The target was an EthD domain-containing protein from Pseudomonadota.

Target sequence: MSASLVILATRPPEWSREQFTTWWRSEHADYAKKLPGLAAYRHGEVTFDYDHPEGPAWDGHAVLTFASREVLDAALRSPEWAAAVAHVGKMKGKRIALITDEVDLLARTTR

Starting antibody Fv, with VH and VL each numbered sequentially: VH: QVQLVQSGAEVKKPGSSVKVSCKASGYTFTKYLMHWVRQAPGQGLEWMGWIYPKDDNDQYNEKFKGRVTITADKSTSTAYMELSSLRSEDTAVYYCARIDSEPSYWGQGTTVTVSS VL: DIQMTQSPSSLSASVGDRVTITCKASQNIRDFLAWYQQKPGKAPKSLISSASKLQSGVPSRFSGSGSGTDFTLTISSLQPEDFATYFCQQMLDGITTFGQGTKVEIK

Predicted structure:
């Protein structure tokens, strides 16, 4: 039973979308990659917002997956998490971070 | 055996600065945050900020931002807290602490007295 | 900032009493709460982490409960060495806030 952090983020007003994407994929990702117990880490760039077609409310998302809720909770207590949160806070955009329990509805494990 | 050993007591005049050291031993210095927490006489604990020695990232309590600088020297496994523009209300015991772990570890405390 | 409010600020109790101290967070902090004991002239000592996890070497008469915003430290049968000041602490997202403390005094 895996657990994930699901994050939505926006750039600060003075940044272009390209500046955000570069920062998000490289500089900030280097902090997030260090989280203990991280099993998978994916980014997405928002290309269209069904609720805000003239301008997306969010610039990107991230999904950080852990083998269990216990492993995720340990990561949230780590200095790596504190450092990542401080790093994104200095960017001065907006962030939502959600804790989820995940079930892969298309995959089955053979026992 | 984790130990955090702080520098000795200081008596300072208003307007000056103080720099308190915290030497860590018994663990990998770069793997944990080092927090600074103070306690004025008869008062509660007040978090000042932390340093992450691995990459020198930091976070400060907004109350102290602009007056406090927290640093780390990886070669000596020593953290420092410098507080500038001292006032009488900065009279307190200052602790370094590793509190993002189980168990927590605290230095013995450094008394800073600010008086004219 | 997440505010931590302890109740009561002080209490008087006798050896053998059951003592209950509460801590309220201004927002949901899940179980990211610790309890500390502090005696005069000494650094705080960790008692409870993750709201309810008793630390090694801490007597079983201490227990913690709660999640979200409301937390409780209980001493089931107060001993002479338990007269001290107790603090709660939250550490959500690497920023920490302490409660103002609860002084437990001999009656």
């Amino acid at each position: 039973m895996s657990a994930s952090l699901v994050i939505l983020a926006t750039r600060p007003p003075e940044w272009s979308r390209e500046q955000f994407t570069t920062w998000w994929r490289s500089e900030h990702a280097d902090y997030a990659k260090k989280l203990p117990g991280l099993a998978a880490y994916r980014h997405g760039e928002v290309t269209f917002d069904y609720d805000h077609p003239e301008g997306p409310a969010w610039d990107g998302h991230a999904v950080l997956t852990f083998a269990s809720r216990e492993v995720l909770d340990a990561a949230l207590r780590s200095p790596e998490w504190a450092a990542a949160v401080a790093h994104v806070g200095k960017m001065k955009g907006k962030r939502i971070a959600l804790i989820t329990d995940e079930v892969d509805l298309l995959a089955r494990t053979t026992r | 055996q984790v130990q955090l050993v702080q520098s000795g007591a200081e008596v300072k005049k208003p307007g000056s600065s103080v720099k308190v050291s915290c030497k860590a031993s018994g663990y990998t210095f770069t793997k944990y945050l080092m927090h600074w927490v103070r306690q004025a006489p008869g008062q509660g604990l007040e978090w000042m900020g932390w340093i992450y020695p691995k990459d020198d990232n930091d976070q400060y309590n907004e109350k102290f931002k602009g007056r406090v600088t927290i640093t780390a020297d990886k070669s000596t496994s020593t953290a420092y807290m410098e507080l500038s523009s001292l006032r009488s209300e900065d009279t307190a015991v200052y602790y370094c602490a590793r509190i993002d772990s189980e168990p927590s570890y605290w230095g013995q405390g450094t008394t800073v007295t600010v008086s004219s | 900032d997440i505010q931590m409010t302890q109740s009561p600020s002080s209490l008087s109790a006798s050896v053998g009493d059951r003592v209950t101290i509460t801590c309220k967070a201004s927002q949901n902090i899940r179980d990211f709460l610790a309890w500390y004991q502090q005696k005069p002239g000494k650094a705080p000592k960790s008692l409870i982490s993750s709201a309810s996890k008793l630390q090694s070497g801490v007597p079983s008469r201490f227990s913690g409960s709660g999640s979200g915003t409301d937390f409780t430290l209980t001493i089931s049968s107060l001993q002479p060495e338990d007269f001290a000041t107790y603090f709660c602490q939250q550490m959500l997202d690497g920023i920490t806030t302490f409660g103002q403390g609860t002084k437990v005094e001999i009656k």

All structures and binding outcomes described here were computed, and none was measured.

## Round 1: VL 32

The first substitution was F to T at VL position 32, in CDR-L1, where the ring lay against target L76 and R77. Predicted affinity decreased sharply. T32 kept no steady target contact, and VL R30 lost its salt bridge to target D73, although VH Q59 reached target A86. Threonine was probably too short to replace the ring.

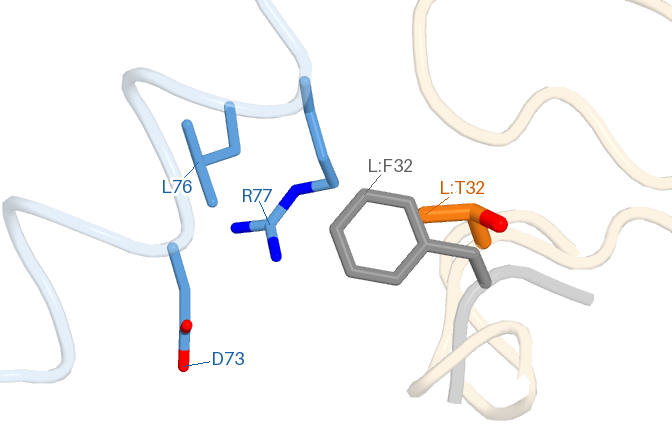
VL F32T near target D73, L76 and R77, with the old side chain gray, the new one orange and target residues blue. Here and below, any dashes link polar atoms that lie close in one sampled model; the text counts only contacts that most of the models share.

## Round 2: VL 32

The same ring, resting on target L76 and R77, was changed from F to M. This was predicted to be strongly deleterious. M32 reached R77 but not L76, suggesting that a flexible hydrophobic chain was a poor stand-in for a flat aromatic face.

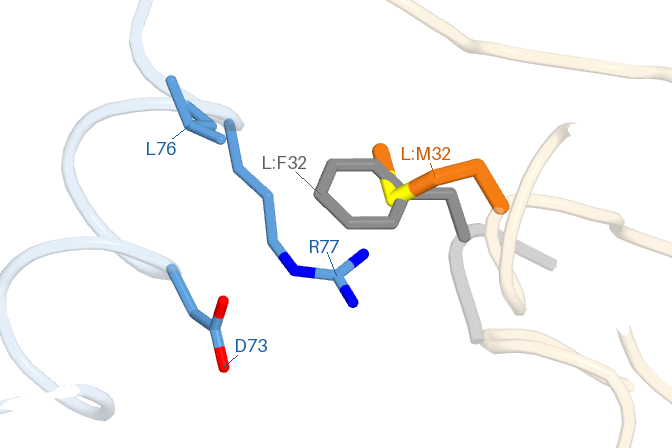
VL F32M near target D73, L76 and R77.

## Round 3: VL 32

Next came F to Q at VL position 32, again replacing the contact with target L76 and R77. The modelled interface deteriorated greatly, and the antibody could not be placed reliably. With three different side chains failing, the site appeared to need the ring, so the template kept F32.

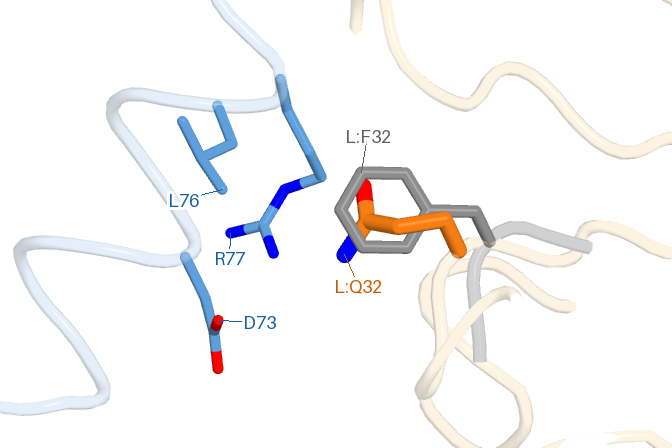
VL F32Q near target D73, L76 and R77.

## Round 4: VH 32

In CDR-H1, Y to L at VH position 32 replaced a residue that only grazed target P79. The variant was predicted to bind worse. L32 sat against P79, but VH L33 lost that proline, VH W50 lost target A82, and VH D58 lost its salt bridge to target K90. The local gain apparently cost more elsewhere.

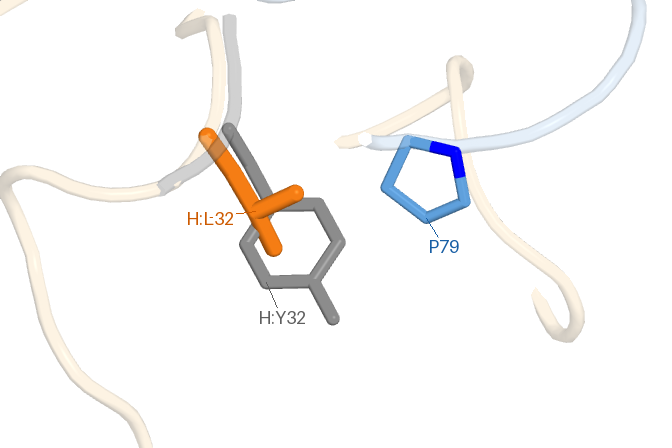
VH Y32L near target P79, with the old binder laid onto the new pose.

## Round 5: VL 94

G to L at VL position 94 added a side chain in CDR-L3, where glycine had scarcely met target A82. Predicted affinity increased, and this design became the template.

L94 nestled against target A82 and V85, probably covering exposed hydrophobic helix surface. The pose also shifted: VH K31 formed a salt bridge with target E80, VH Y32 met target P79, VH L33 left P79 and gained target A86, and VH W50 left A82.

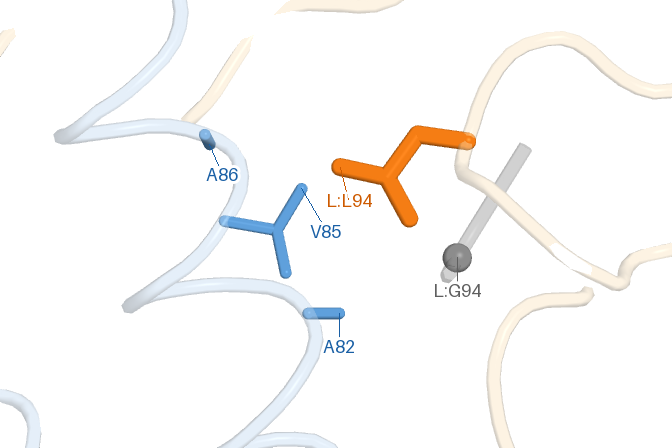
VL G94L near target A82, V85 and A86.

## Round 6: VH 52 and VL 94

Y to E at VH position 52, in CDR-H2, was combined with L to G at VL position 94. The tyrosine had touched target Y31, A83 and A86, and the leucine target A82 and V85. The pair was predicted to destabilize the complex severely.

Both new residues made only glancing contact. The pose moved, undoing several contacts from round 5, and a new salt bridge from VH D55 to target K34 did not compensate. Losing two hydrophobic surfaces was a plausible cause, though their shares could not be separated here.

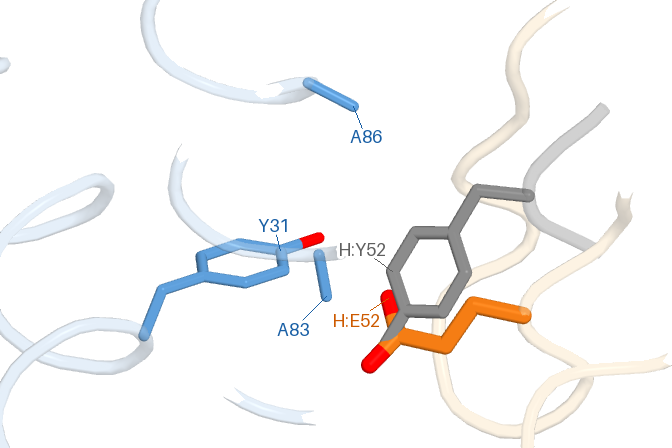
VH Y52E near target Y31, A83 and A86.

## Round 7: VH 50 and 52

Two VH substitutions came together: W to Y at position 50, which touched target A86, and Y to N at position 52, which touched target Y31, A83 and A86. The modelled interface improved, and both entered the template.

Y50 retained A86, N52 only brushed Y31 and A83, and the salt bridge from VH K31 to target E80 disappeared. These contacts did not explain the gain, and neither substitution could be credited alone. A ring at position 52 was evidently dispensable in this setting.

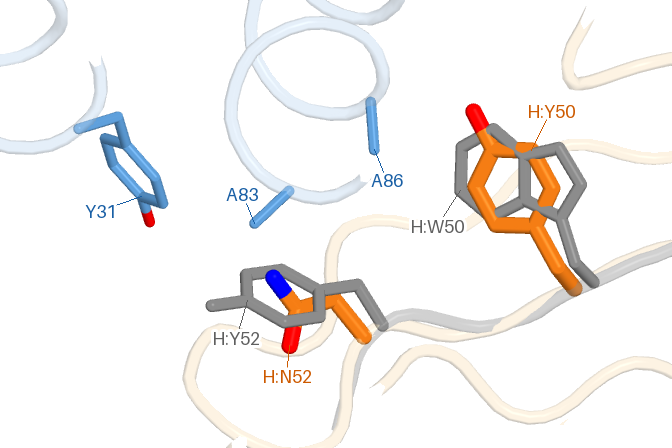
VH W50Y and Y52N near target Y31, A83 and A86.

## Round 8: VH 55

D to F at VH position 55 replaced a CDR-H2 residue that lay against target Y31 and hydrogen-bonded to it. The variant was predicted to bind far worse, with no dependable binding arrangement. Phenylalanine could not preserve the hydrogen bond, and its bulk may have crowded the site.

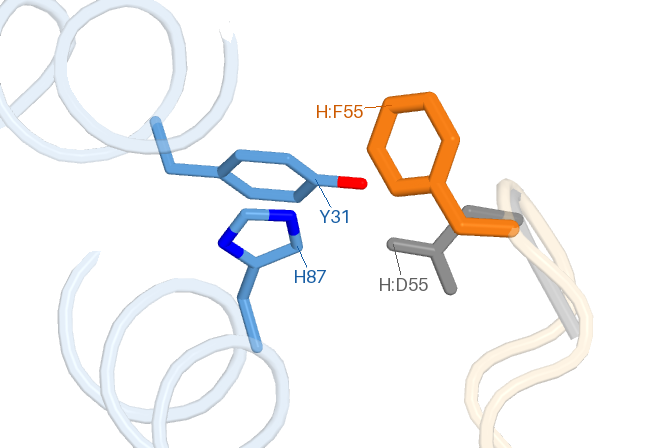
VH D55F near target Y31 and H87, with the variant laid onto the earlier pose.

## Round 9: VH 100

In CDR-H3, D to H at VH position 100 altered a residue touching target A82. The substitution was predicted to be neutral, and the template retained D100. Histidine made the same contact, suggesting that the negative charge mattered little here.

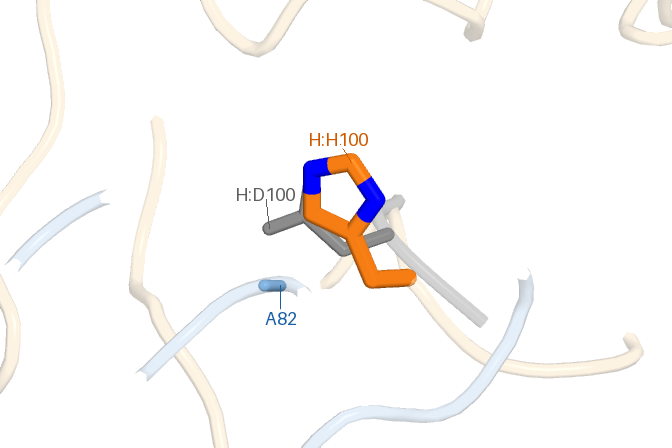
VH D100H near target A82.

## Round 10: VH 33 and 50

L to D at VH position 33 was paired with Y to H at VH position 50. The leucine had covered target A82 and A86, and the tyrosine A86. Predicted affinity decreased steeply, and no reliable pose emerged. Alanine methyl groups offer charged or polar side chains no partner, so either substitution may have been responsible.

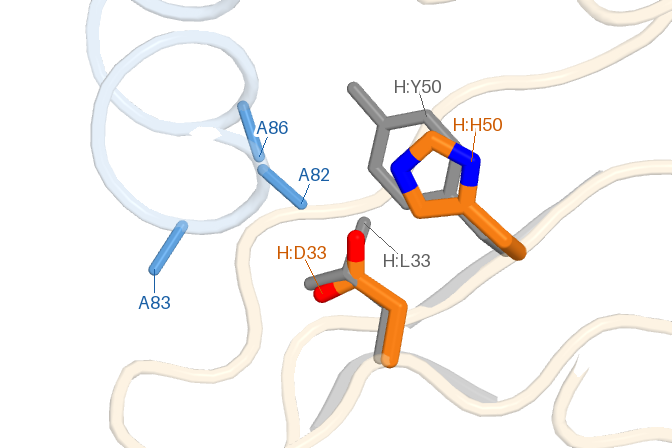
VH L33D and Y50H near target A82, A83 and A86, with the variant laid onto the earlier pose.

## Round 11: VH 101

S to H at VH position 101 enlarged a CDR-H3 residue that hardly reached target R77 and P79. This was predicted to stabilize the complex, and H101 joined the template.

The imidazole lay against R77, probably supplying surface that serine was too small to offer. VH D58 also formed a salt bridge with target K90, while VH N57 lost contact with K90 and VH D100 with target A82.

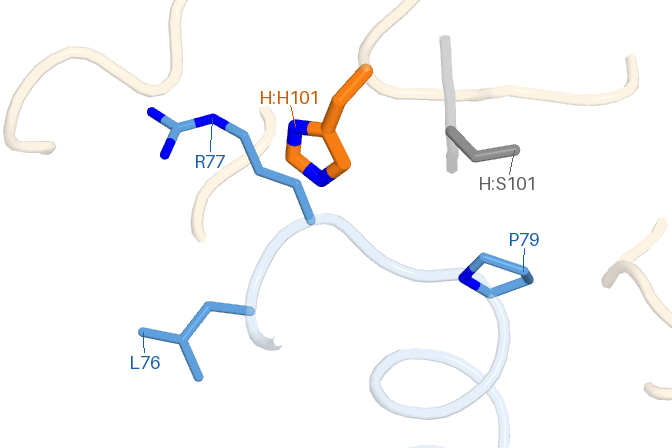
VH S101H near target L76, R77 and P79.

## Round 12: VL 31

D to S at VL position 31 replaced the CDR-L1 residue that formed a salt bridge with target R77. The substitution was predicted to be highly deleterious, leaving the antibody's placement uncertain. Serine, short and uncharged, presumably could not hold the arginine as a carboxylate did.

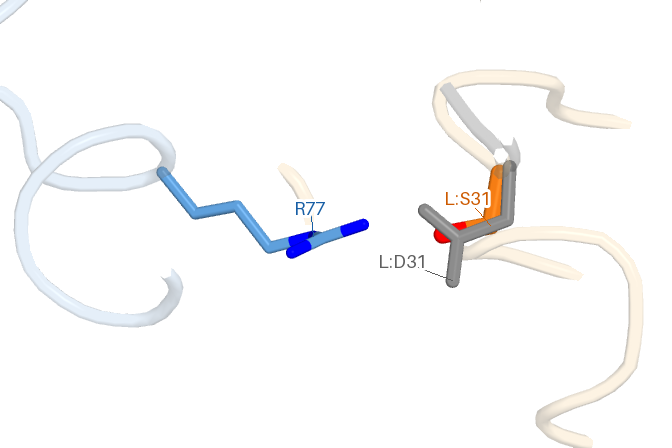
VL D31S near target R77, with the variant laid onto the earlier pose.

## Round 13: VL 94

L to G at VL position 94 was now made alone, removing a side chain that spanned target A82, V85 and A86. The modelled interface deteriorated. G94 only skimmed V85, and VH D58 lost its salt bridge to target K90, although VH N57 gained K90 and VL R30 gained target I99. As in round 5, hydrophobic coverage of this helix appeared to matter.

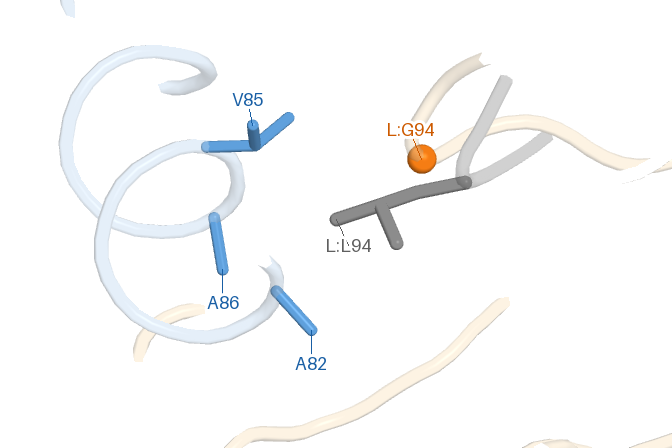
VL L94G near target A82, V85 and A86.

## Round 14: VH 33 and 57

L to H at VH position 33 accompanied N to Y at VH position 57. The leucine had contacted target A82 and A86, and the asparagine A86. The design was predicted to bind much worse and gave no trustworthy pose. Polarity at 33 or bulk at 57 may have disturbed the fit around A86, but neither was tested alone.

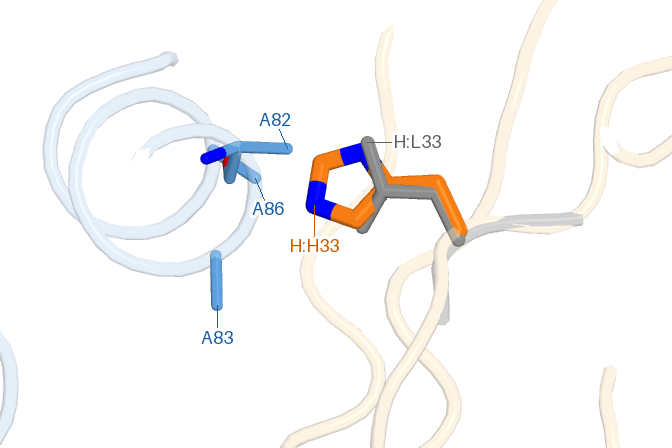
VH L33H near target A82, A83 and A86, with the variant laid onto the earlier pose.

## Round 15: VL 31 and 50

D to W at VL position 31 came with S to Y at VL position 50, in CDR-L2. Both original residues engaged target R77, by a salt bridge and a hydrogen bond respectively. Predicted affinity decreased drastically, and the pose was unresolved. Losing the charge fitted round 12, though crowding by two large rings may also have contributed.

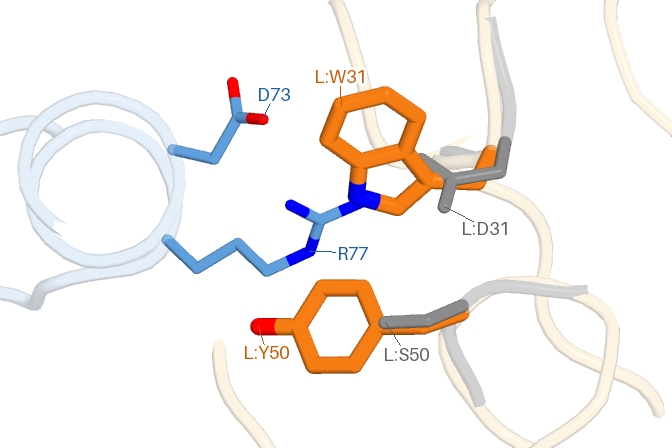
VL D31W and S50Y near target D73 and R77, with the variant laid onto the earlier pose.

## The final design

The best design was the round 11 template, carrying VL G94L and VH W50Y, Y52N and S101H. It had a confidently modelled interface and was predicted to bind far better than the starting antibody.

Final sequence: VH: QVQLVQSGAEVKKPGSSVKVSCKASGYTFTKYLMHWVRQAPGQGLEWMGYINPKDDNDQYNEKFKGRVTITADKSTSTAYMELSSLRSEDTAVYYCARIDHEPSYWGQGTTVTVSS VL: DIQMTQSPSSLSASVGDRVTITCKASQNIRDFLAWYQQKPGKAPKSLISSASKLQSGVPSRFSGSGSGTDFTLTISSLQPEDFATYFCQQMLDLITTFGQGTKVEIK

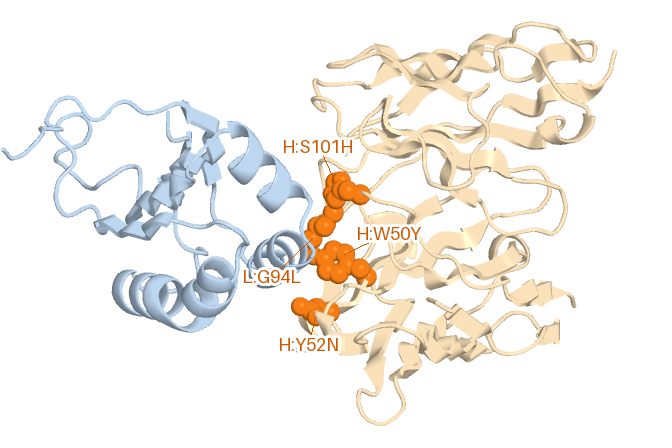
The final complex, with the target pale blue, the binder pale orange and side chains that differ from the start as orange spheres.

The predictions favored surrounding target R77 with a carboxylate at VL 31, an aromatic ring at VL 32, a small hydrogen-bonding residue at VL 50 and histidine at VH 101. Across target A82, V85 and A86, they favored hydrophobic cover from leucine at VL 94 and, on evidence from paired substitutions, leucine at VH 33 and tyrosine at VH 50. Aspartate suited VH 55, beside target Y31. Salt bridges from VL R30 to target D73 and VH D58 to target K90 were present but never tested directly.

The changes to avoid, by these predictions, were removing the VL 31 charge or VL 32 ring, leaving glycine at VL 94, and placing leucine at VH 32, phenylalanine at VH 55 or, less certainly, polar residues at VH 33.